User: The target is a PRD domain-containing protein from a Streptococcus species, with this sequence: MSRFHSPTIVNGETESSEVEETVKMTKIIQDITSIVRLYFSKEFDTESVYYYRFITHLKFFAQRIVSNTPFEGNEDDSLLDIIIKKYNKAYQCTEKIAEMIQKSYNFTLSDEEKMYLIIHVPRIMNASTK

The starting design is a 67-residue minibinder: QDYIEAALEEGFDIDAILRAAAEWNEEGEEEIEGMDEDDQLAARDRLLRAMRRLLRELIDELERRNQ

Structure prediction before any mutation:
């Protein structure tokens, strides 16, 4: 109910477009982190540099989704098959994220983005300080 | 740079490979944090592509050892 920030240009998409993108990006990040927390039944260590780096990665990822500019990755899919045999829980979590992103934003995650999540989420949730 | 060697020291298997790749990526992210904000998006894309290449290299070595 922001009367002072009303969109005035639909096709030009200036200030209202930036606000909409920021709101969408924030919601994407929140939806992803919520799935991770629920799947691992744990909270993030929000004072960790690894949490900061993870959230920063998610901001760039959310920007690709909002802008509909998919990550152009390699075509080799056999790598993912090997990884899922060892990190099945993180893979299942990542597939829930991918499913939510596809349904809510009509966006397909690249294998590179999935691999990032599969590799880093267990480390962040296991709370290694490194 | 010696991430293959580190994976070998941990009992070269898929868990060691994934840990080594994550550690390598974390070092790269730390370097990116020191860059101008305008350069970070491109640097993160390059890092993500490089992490996939590193993983491919390490997994190819693992498959070679299991023959």
């Amino acid at each position: 109910m922001s009367r002072f920030h009303s969109p005035t240009i639909v096709n030009g998409e200036t200030e209202s477009s930036e606000v909409e993108e920021t709101v969408k990006m924030t919601k994407i990040i929140q939806d992803i982190t919520s799935i991770v927390r629920l799947y691992f039944s744990k909270e993030f260590d929000t004072e960790s540099v690894y949490y900061y780096r993870f959230i920063t990665h998610l901001k760039f990822f959310a920007q690709r989704i909002v802008s509909n500019t998919p990550f152009e990755g390699n075509e080799d899919d056999s790598l993912l098959d090997i990884i899922i045999k060892k990190y099945n829980k993180a893979y299942q979590c990542t597939e829930k994220i991918a499913e939510m992103i596809q349904k809510s934003y009509n966006f397909t995650l690249s294998d590179e983005e999935k691999m990032y999540l599969i590799i880093h989420v267990p480390r962040i949730m296991n709370a290694s300080t490194k | 740079q010696d991430y293959i060697e580190a994976a070998l020291e941990e009992g070269f298997d898929i868990d060691a490979i994934l840990r080594a790749a994550a550690e390598w990526n974390e070092e790269g992210e730390e370097e990116i944090e020191g860059m101008d904000e305008d350069d970070q998006l491109a640097a993160r894309d390059r890092l993500l592509r490089a992490m996939r290449r590193l993983l491919r290299e390490l997994i190819d070595e693992l498959e070679r050892r299991n023959q």

How does it sit on the target?

Expert: Every structure and binding outcome here is a computed prediction, not an assay measurement. The binder uses its second and third helices. Its L18, M51, L55 and I59 cover a hydrophobic patch that includes target L79, I82 and I119, while its L41, R44 and L48 lie against target F60 or F71. Binder E26, E33, D45 and R52 form salt bridges with target R123, R53, R64 and E112, respectively.

User: The first candidate combines N25S, E33W, L48S and L55Y. N25 hydrogen-bonds to target H120, E33 pairs with target R53, L48 rests on target F71, E112 and Y116, and L55 on target L79 and I119. Is weaker binding predicted?

Expert: Yes, much weaker binding is predicted, and no reliable bound arrangement emerges. Shrinking one interface leucine and enlarging another may spoil the fit, though no single substitution can be blamed. The starting design remains the reference, the best so far.

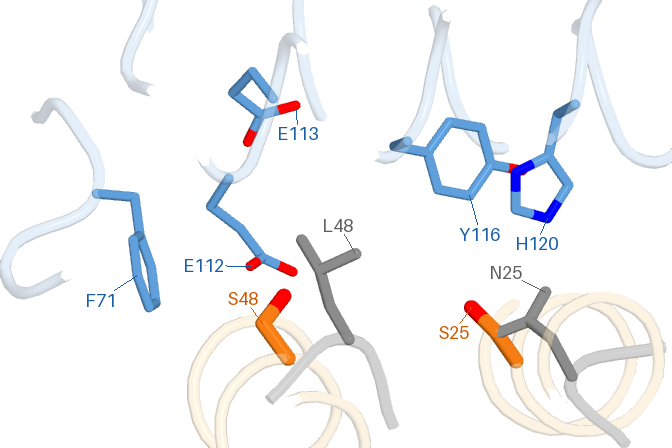
L48S and N25S near target F71, Y116 and H120, with old side chains gray, new ones orange and target residues blue. Dashes in these pictures mark polar contacts in a single prediction; the discussion ignores those that don't recur across predictions.

User: Next come I14L, E26D, E29Q and M51Q. On the target, I14 touches K86, E26 meets Y50 and R123, E29 hydrogen-bonds to Y116, and M51 lies on Y116 and I119. Would this candidate be expected to lose grip?

Expert: No, its predicted grip stays about the same. L14 adds target I82, D26 pairs with target R53 and R123, and Q29 keeps the hydrogen bond, but Q51 only grazes the target. Gains and losses may cancel, and the reference stands.

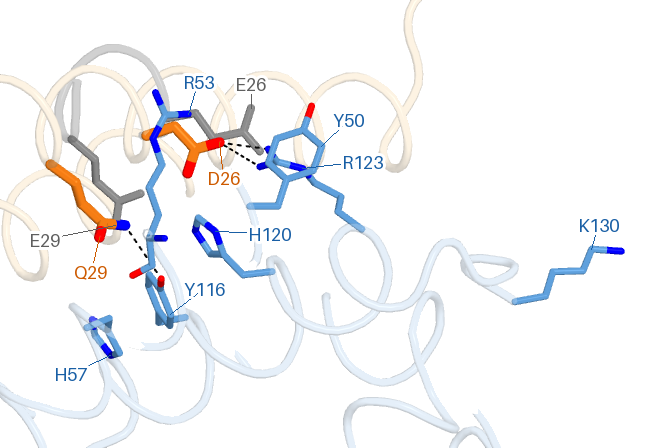
E26D and E29Q with target R53, Y116 and R123.

User: Binder R19 sits near the like charge of target R123. Is predicted binding preserved with R19V?

Expert: Yes, it is predicted to be essentially preserved. Valine hardly reaches R123, and removing the charge brings no clear gain, so any repulsion is probably minor. The reference keeps R19.

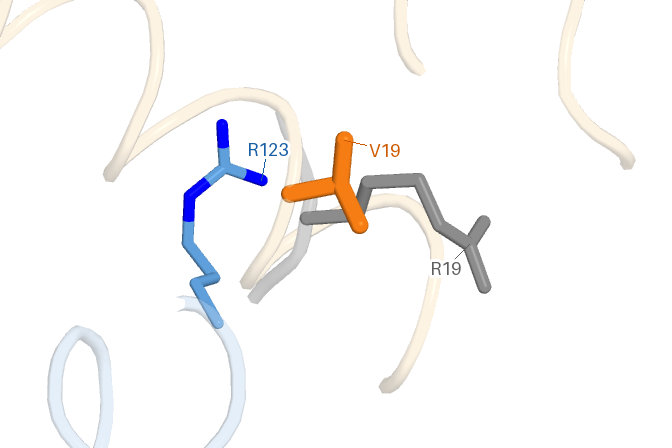
R19V beside target R123.

User: Binder R56, in the third helix, just brushes target L79. Does R56Y undermine what the reference does well?

Expert: Yes, it undermines predicted binding and is dropped. The tyrosine does settle against L79, so the contacts don't explain the decline.

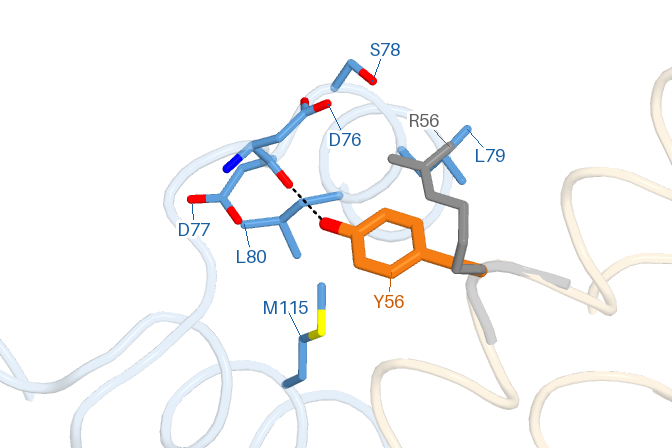
R56Y with target D76, S78 and L79.

User: Binder R44 leans on target F60. Does R44Y compromise recognition?

Expert: No, predicted recognition is about the same. Y44 spreads over target T56, H57 and F60, but binder E29 trades its hydrogen bond from target Y116 to H57, and binder M51 leaves target I119. Those shifts may offset the broader contact. The reference is unchanged.

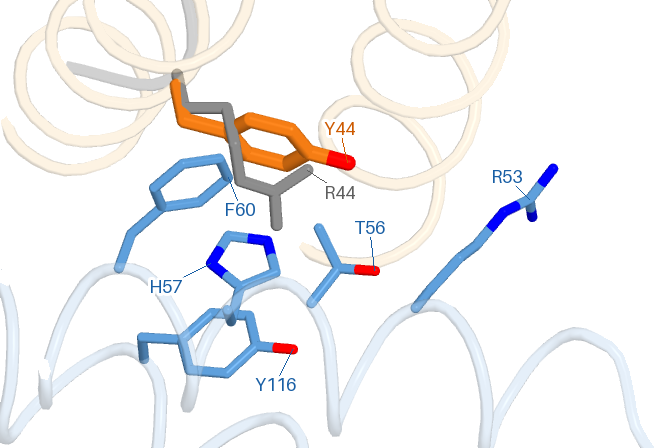
R44Y with target T56, H57 and F60.

User: Consider A22E, E23L, L48M and I59M. On the target, A22 touches I119 and R123, E23 grazes R123, L48 lies on F71, E112 and Y116, and I59 on L79 and I82. Is weaker binding expected?

Expert: Yes, weaker binding is expected. E22 pairs with target R123 but leaves I119, L23 has no lasting contact, and M59 keeps the same partners. M48 shifts to target H57, E112 and E113. Lost hydrophobic packing may outweigh the new salt bridge, and none of these is kept.

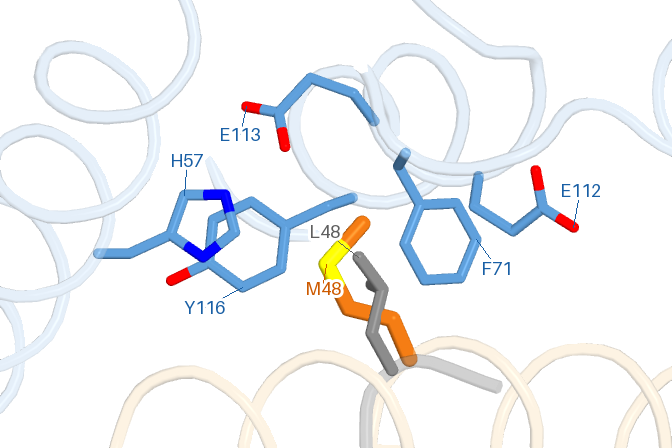
L48M with target H57, F71, E112, E113 and Y116.

User: Binder M51 lies on target Y116 and I119. Would M51F loosen the predicted grip?

Expert: No, the modelled grip tightens. F51 meets target I119 and H120, while binder L18 gains target K86 and binder A22 gains target H120. A broad, rigid ring probably fills this spot better than flexible methionine, even though binder E33 loses its salt bridge. M51F becomes the reference.

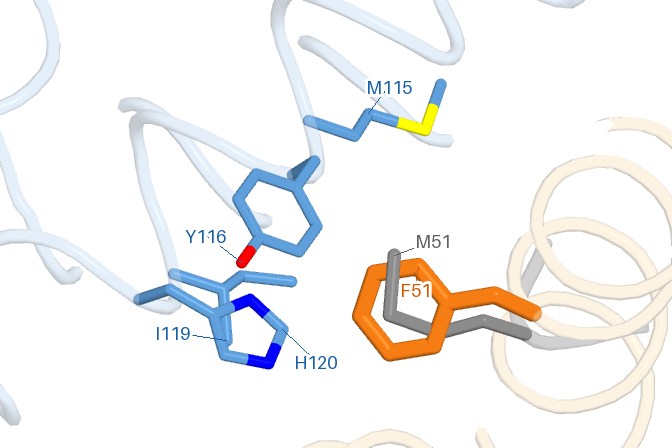
M51F with target Y116, I119 and H120.

User: Now take R19F, E29L, L41I and R44K. R19 skims target R123, E29 hydrogen-bonds to target Y116, and L41 and R44 both touch target F60. Is modelled binding preserved?

Expert: No, predicted binding is reduced. F19 stays marginal, L29 lies on target R53, T56 and F60, I41 moves to target Q63, and K44 hydrogen-bonds to target H57 while keeping F60. Losing the hydrogen bond at binder position 29 may contribute, but that is not isolated. The reference holds.

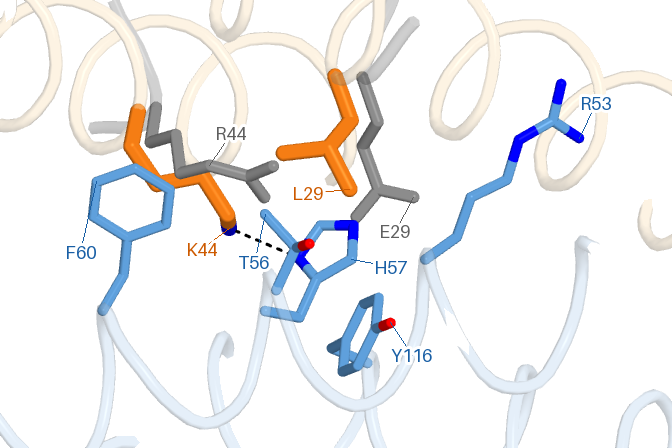
E29L and R44K with target T56, H57, F60 and Y116.

User: What about R19Q, L41T, R44T and R49M? The first three old residues sit as just described, and R49 lies on target F71 and hydrogen-bonds to the backbone of target E72. Does this undermine the reference?

Expert: Yes, predicted binding suffers, so the set is discarded. Q19 remains peripheral, and T44 keeps target F60, but T41 scarcely reaches it. M49 retains target F71 yet cannot donate the hydrogen bond. Thinner packing and a looser hold on that loop are plausible causes.

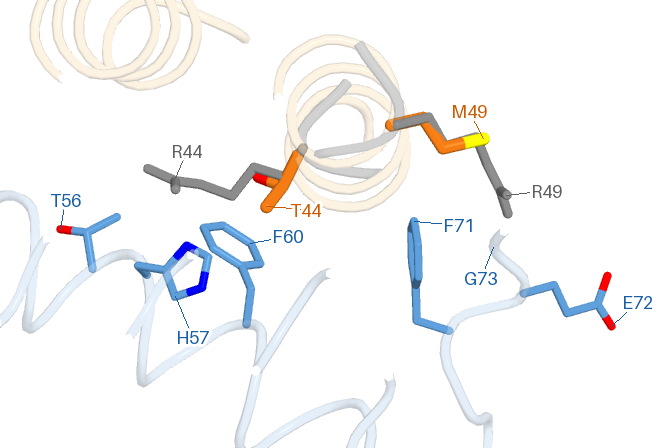
R49M and R44T with target F60, F71 and E72.

User: Another candidate has N25Y, E26D, E29Q and E33L, all in the second helix. On the target, N25 touches H120, E26 meets Y50, R53 and R123, E29 hydrogen-bonds to Y116, and E33 touches Y52. Is recognition compromised?

Expert: No, predicted recognition improves, and this becomes the reference. Y25 hydrogen-bonds to target H57 and lies against Y116 and H120. D26 pairs with target R53 and hydrogen-bonds to H120. Q29 bonds to the backbone of target R53, and L33 covers target T56 and F60. E26D and E29Q appear in an earlier neutral set, so the new ring and leucine may matter, but neither is tested alone.

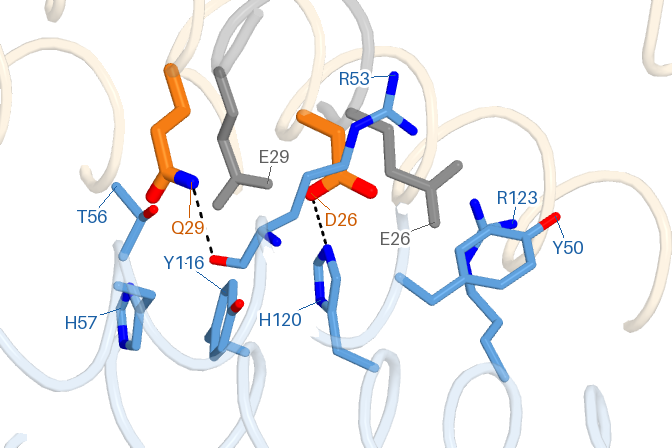
E26D and E29Q with target R53, T56, H57 and H120.

User: Then there are A22Q, Y25L, D26G and R56H. A22 nestles against target H120 and R123, and Y25 and D26 make the contacts just described. R56 now pairs with target D76, hydrogen-bonds to S78 and touches L79. Is this candidate predicted to bind less well than the reference?

Expert: Yes, far weaker binding is predicted. Q22 finds hydrogen bonds to target R123 and the I119 backbone, but L25 keeps only target Y116, and G26 and H56 hardly make contact. Several polar links vanish together, and glycine may also destabilize the helix. The reference stays.

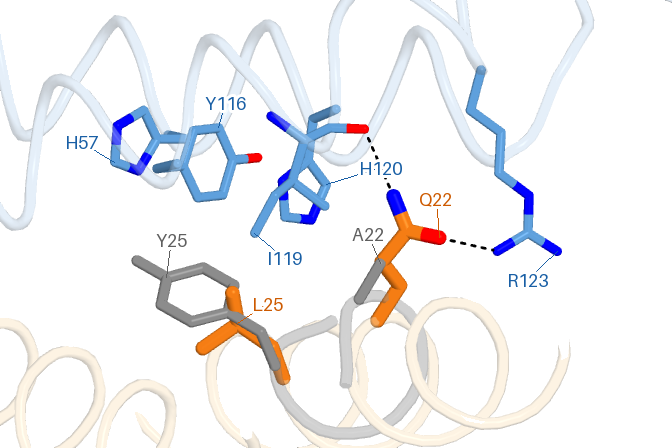
A22Q and Y25L with target H57, Y116, I119, H120 and R123.

User: Take I14L, E23D, Q29E and R49A. On the target, I14 touches K86, E23 pairs with R53 and R123, Q29 meets R53, T56 and H57, and R49 holds F71 and the E72 backbone. Would the modelled grip loosen?

Expert: No, the computed grip is about the same. L14 adds target I82, D23 keeps only R123, E29 hydrogen-bonds to H57, and A49 barely reaches F71. This suggests that binder R49's hydrogen bond is dispensable, or compensated here. Nothing is carried forward.

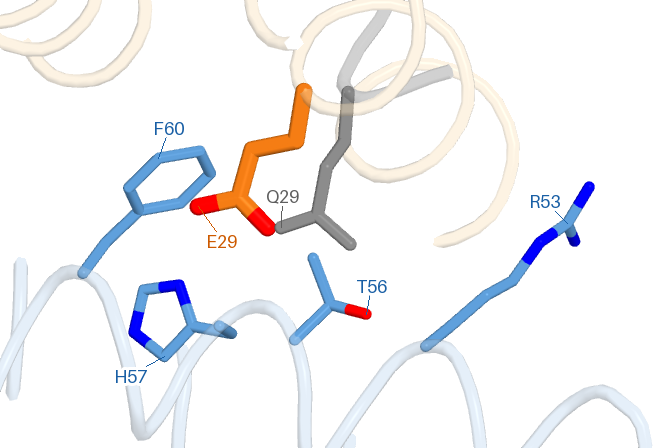
Q29E with target R53, T56, H57 and F60.

User: Next are E30P, L41F, F51E and R56D. On the target, E30 grazes Y52 and R53, L41 grazes R64 and T69, F51 lies on Y116 and I119, and R56 holds D76, S78 and L79. Is computed binding preserved?

Expert: No, predicted binding falls sharply. P30 has no stable contact, F41 touches target Q63, E51 hydrogen-bonds to target H120 but gives up its packing, and D56 only skims target L79. A helix-breaking proline, a charge in the hydrophobic patch and an acid near target D76 could each hurt. The reference is retained.

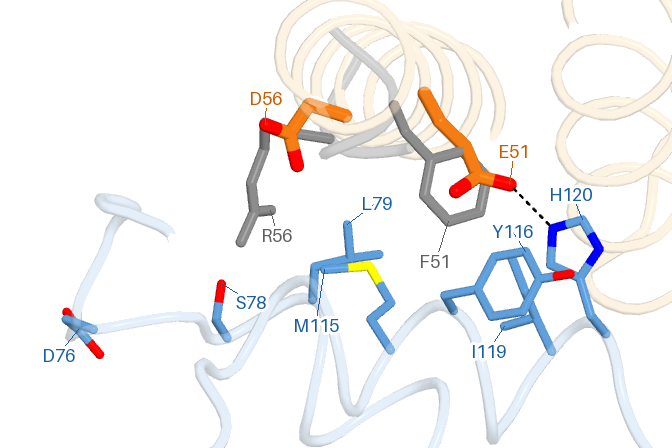
F51E and R56D with target D76, L79, Y116, I119 and H120.

User: Consider E5A, D13T, E23D and R44M. E5 and D13 have no lasting target contact, E23 pairs with target R53 and R123, and R44 now hydrogen-bonds to target H57 and touches F60. Does this undermine the reference?

Expert: No, it builds on it in the prediction and becomes the new reference. A5 and T13 stay off the interface, D23 keeps target R123, and both M44 and binder L41 rest on target F60. A nonpolar side chain may suit that ring, but the contacts don't settle which substitution helps.

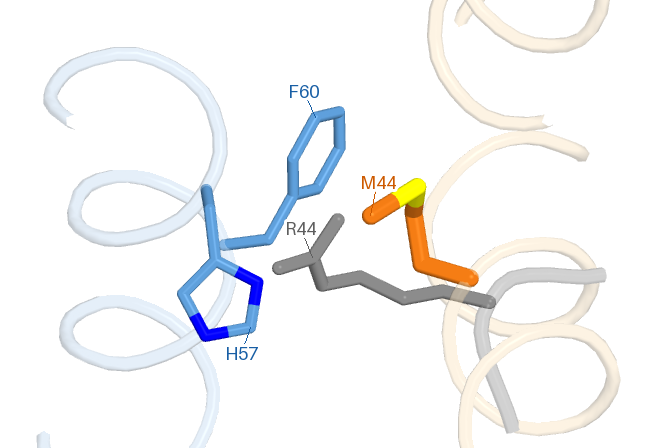
R44M with target H57 and F60.

User: Binder I14 now only brushes target I82 and K86. Does I14L alone compromise recognition?

Expert: No, predicted recognition is essentially unaffected. Leucine sits more fully against both, but this edge contact seems to matter little. The reference keeps I14.

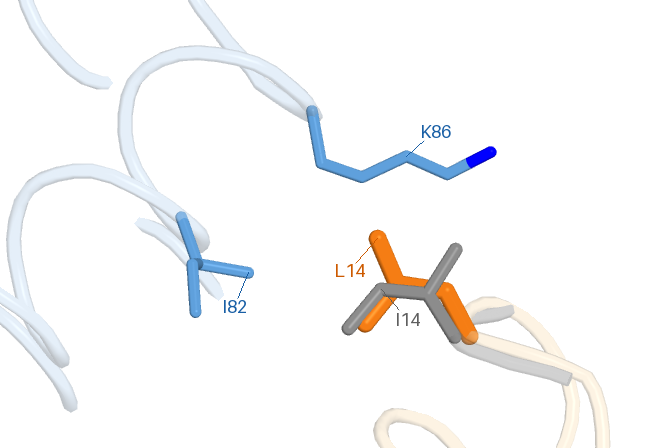
I14L with target I82 and K86.

User: What of D15E, D23Q, M44E and R49K? D15 pairs with target K86, D23 with target R123, M44 lies on target F60, and R49 holds target F71 and the E72 backbone. Is weaker binding expected?

Expert: Yes, weaker binding is expected, and the reference stands. E15 keeps its salt bridge, Q23 loses its own, and K49 retains only target F71. E44 still touches target F60 and gains polar links to H57 and R64. Those apparently fail to repay the losses, though the individual effects cannot be separated.

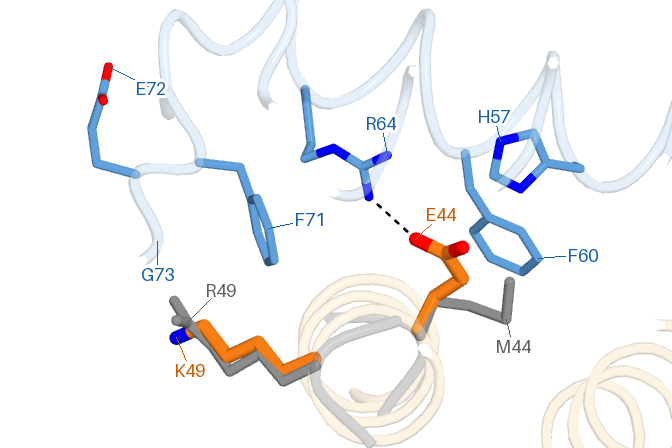
M44E and R49K with target H57, F60, R64, F71 and E72.

User: Which design is best overall?

Expert: The one carrying E5A, D13T, E23D, N25Y, E26D, E29Q, E33L, R44M and M51F. It has a confidently modelled interface and is predicted to bind far better than the start. Its sequence is: QDYIAAALEEGFTIDAILRAAADWYDEGQEEILGMDEDDQLAAMDRLLRAFRRLLRELIDELERRNQ

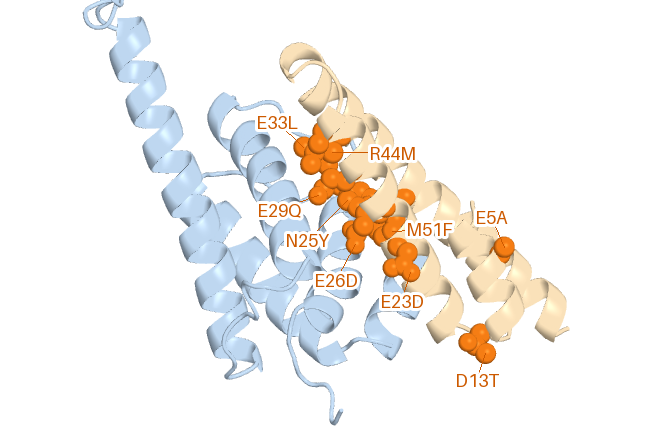
The whole final complex, with the target pale blue, the binder pale orange and side chains that differ from the start as orange spheres.

User: What does this target want from a binder?

Expert: The predictions favor hydrophobic side chains at binder positions 18, 51, 55 and 59 over the patch around target L79 and I119. Phenylalanine at 51 is the only gain traced to a single substitution. They also favor nonpolar residues at binder 33, 41 and 44 around target F60, and leucine at 48 against target F71, though that evidence comes from grouped substitutions.

Around this packing, the best design places Y25 and Q29 by target H57, acids at 23 and 26 toward target R123, D45 toward target R64, and arginines at 52 and 56 toward target E112 and D76. Binder positions 14, 19 and 49 appear more forgiving.

The predictions discourage replacing binder R56, since every candidate that does so fares worse. With less certainty, they argue against replacing L48, putting a charge at 51, or placing glycine or proline in the second helix. Extra contacts alone do not ensure better predicted binding.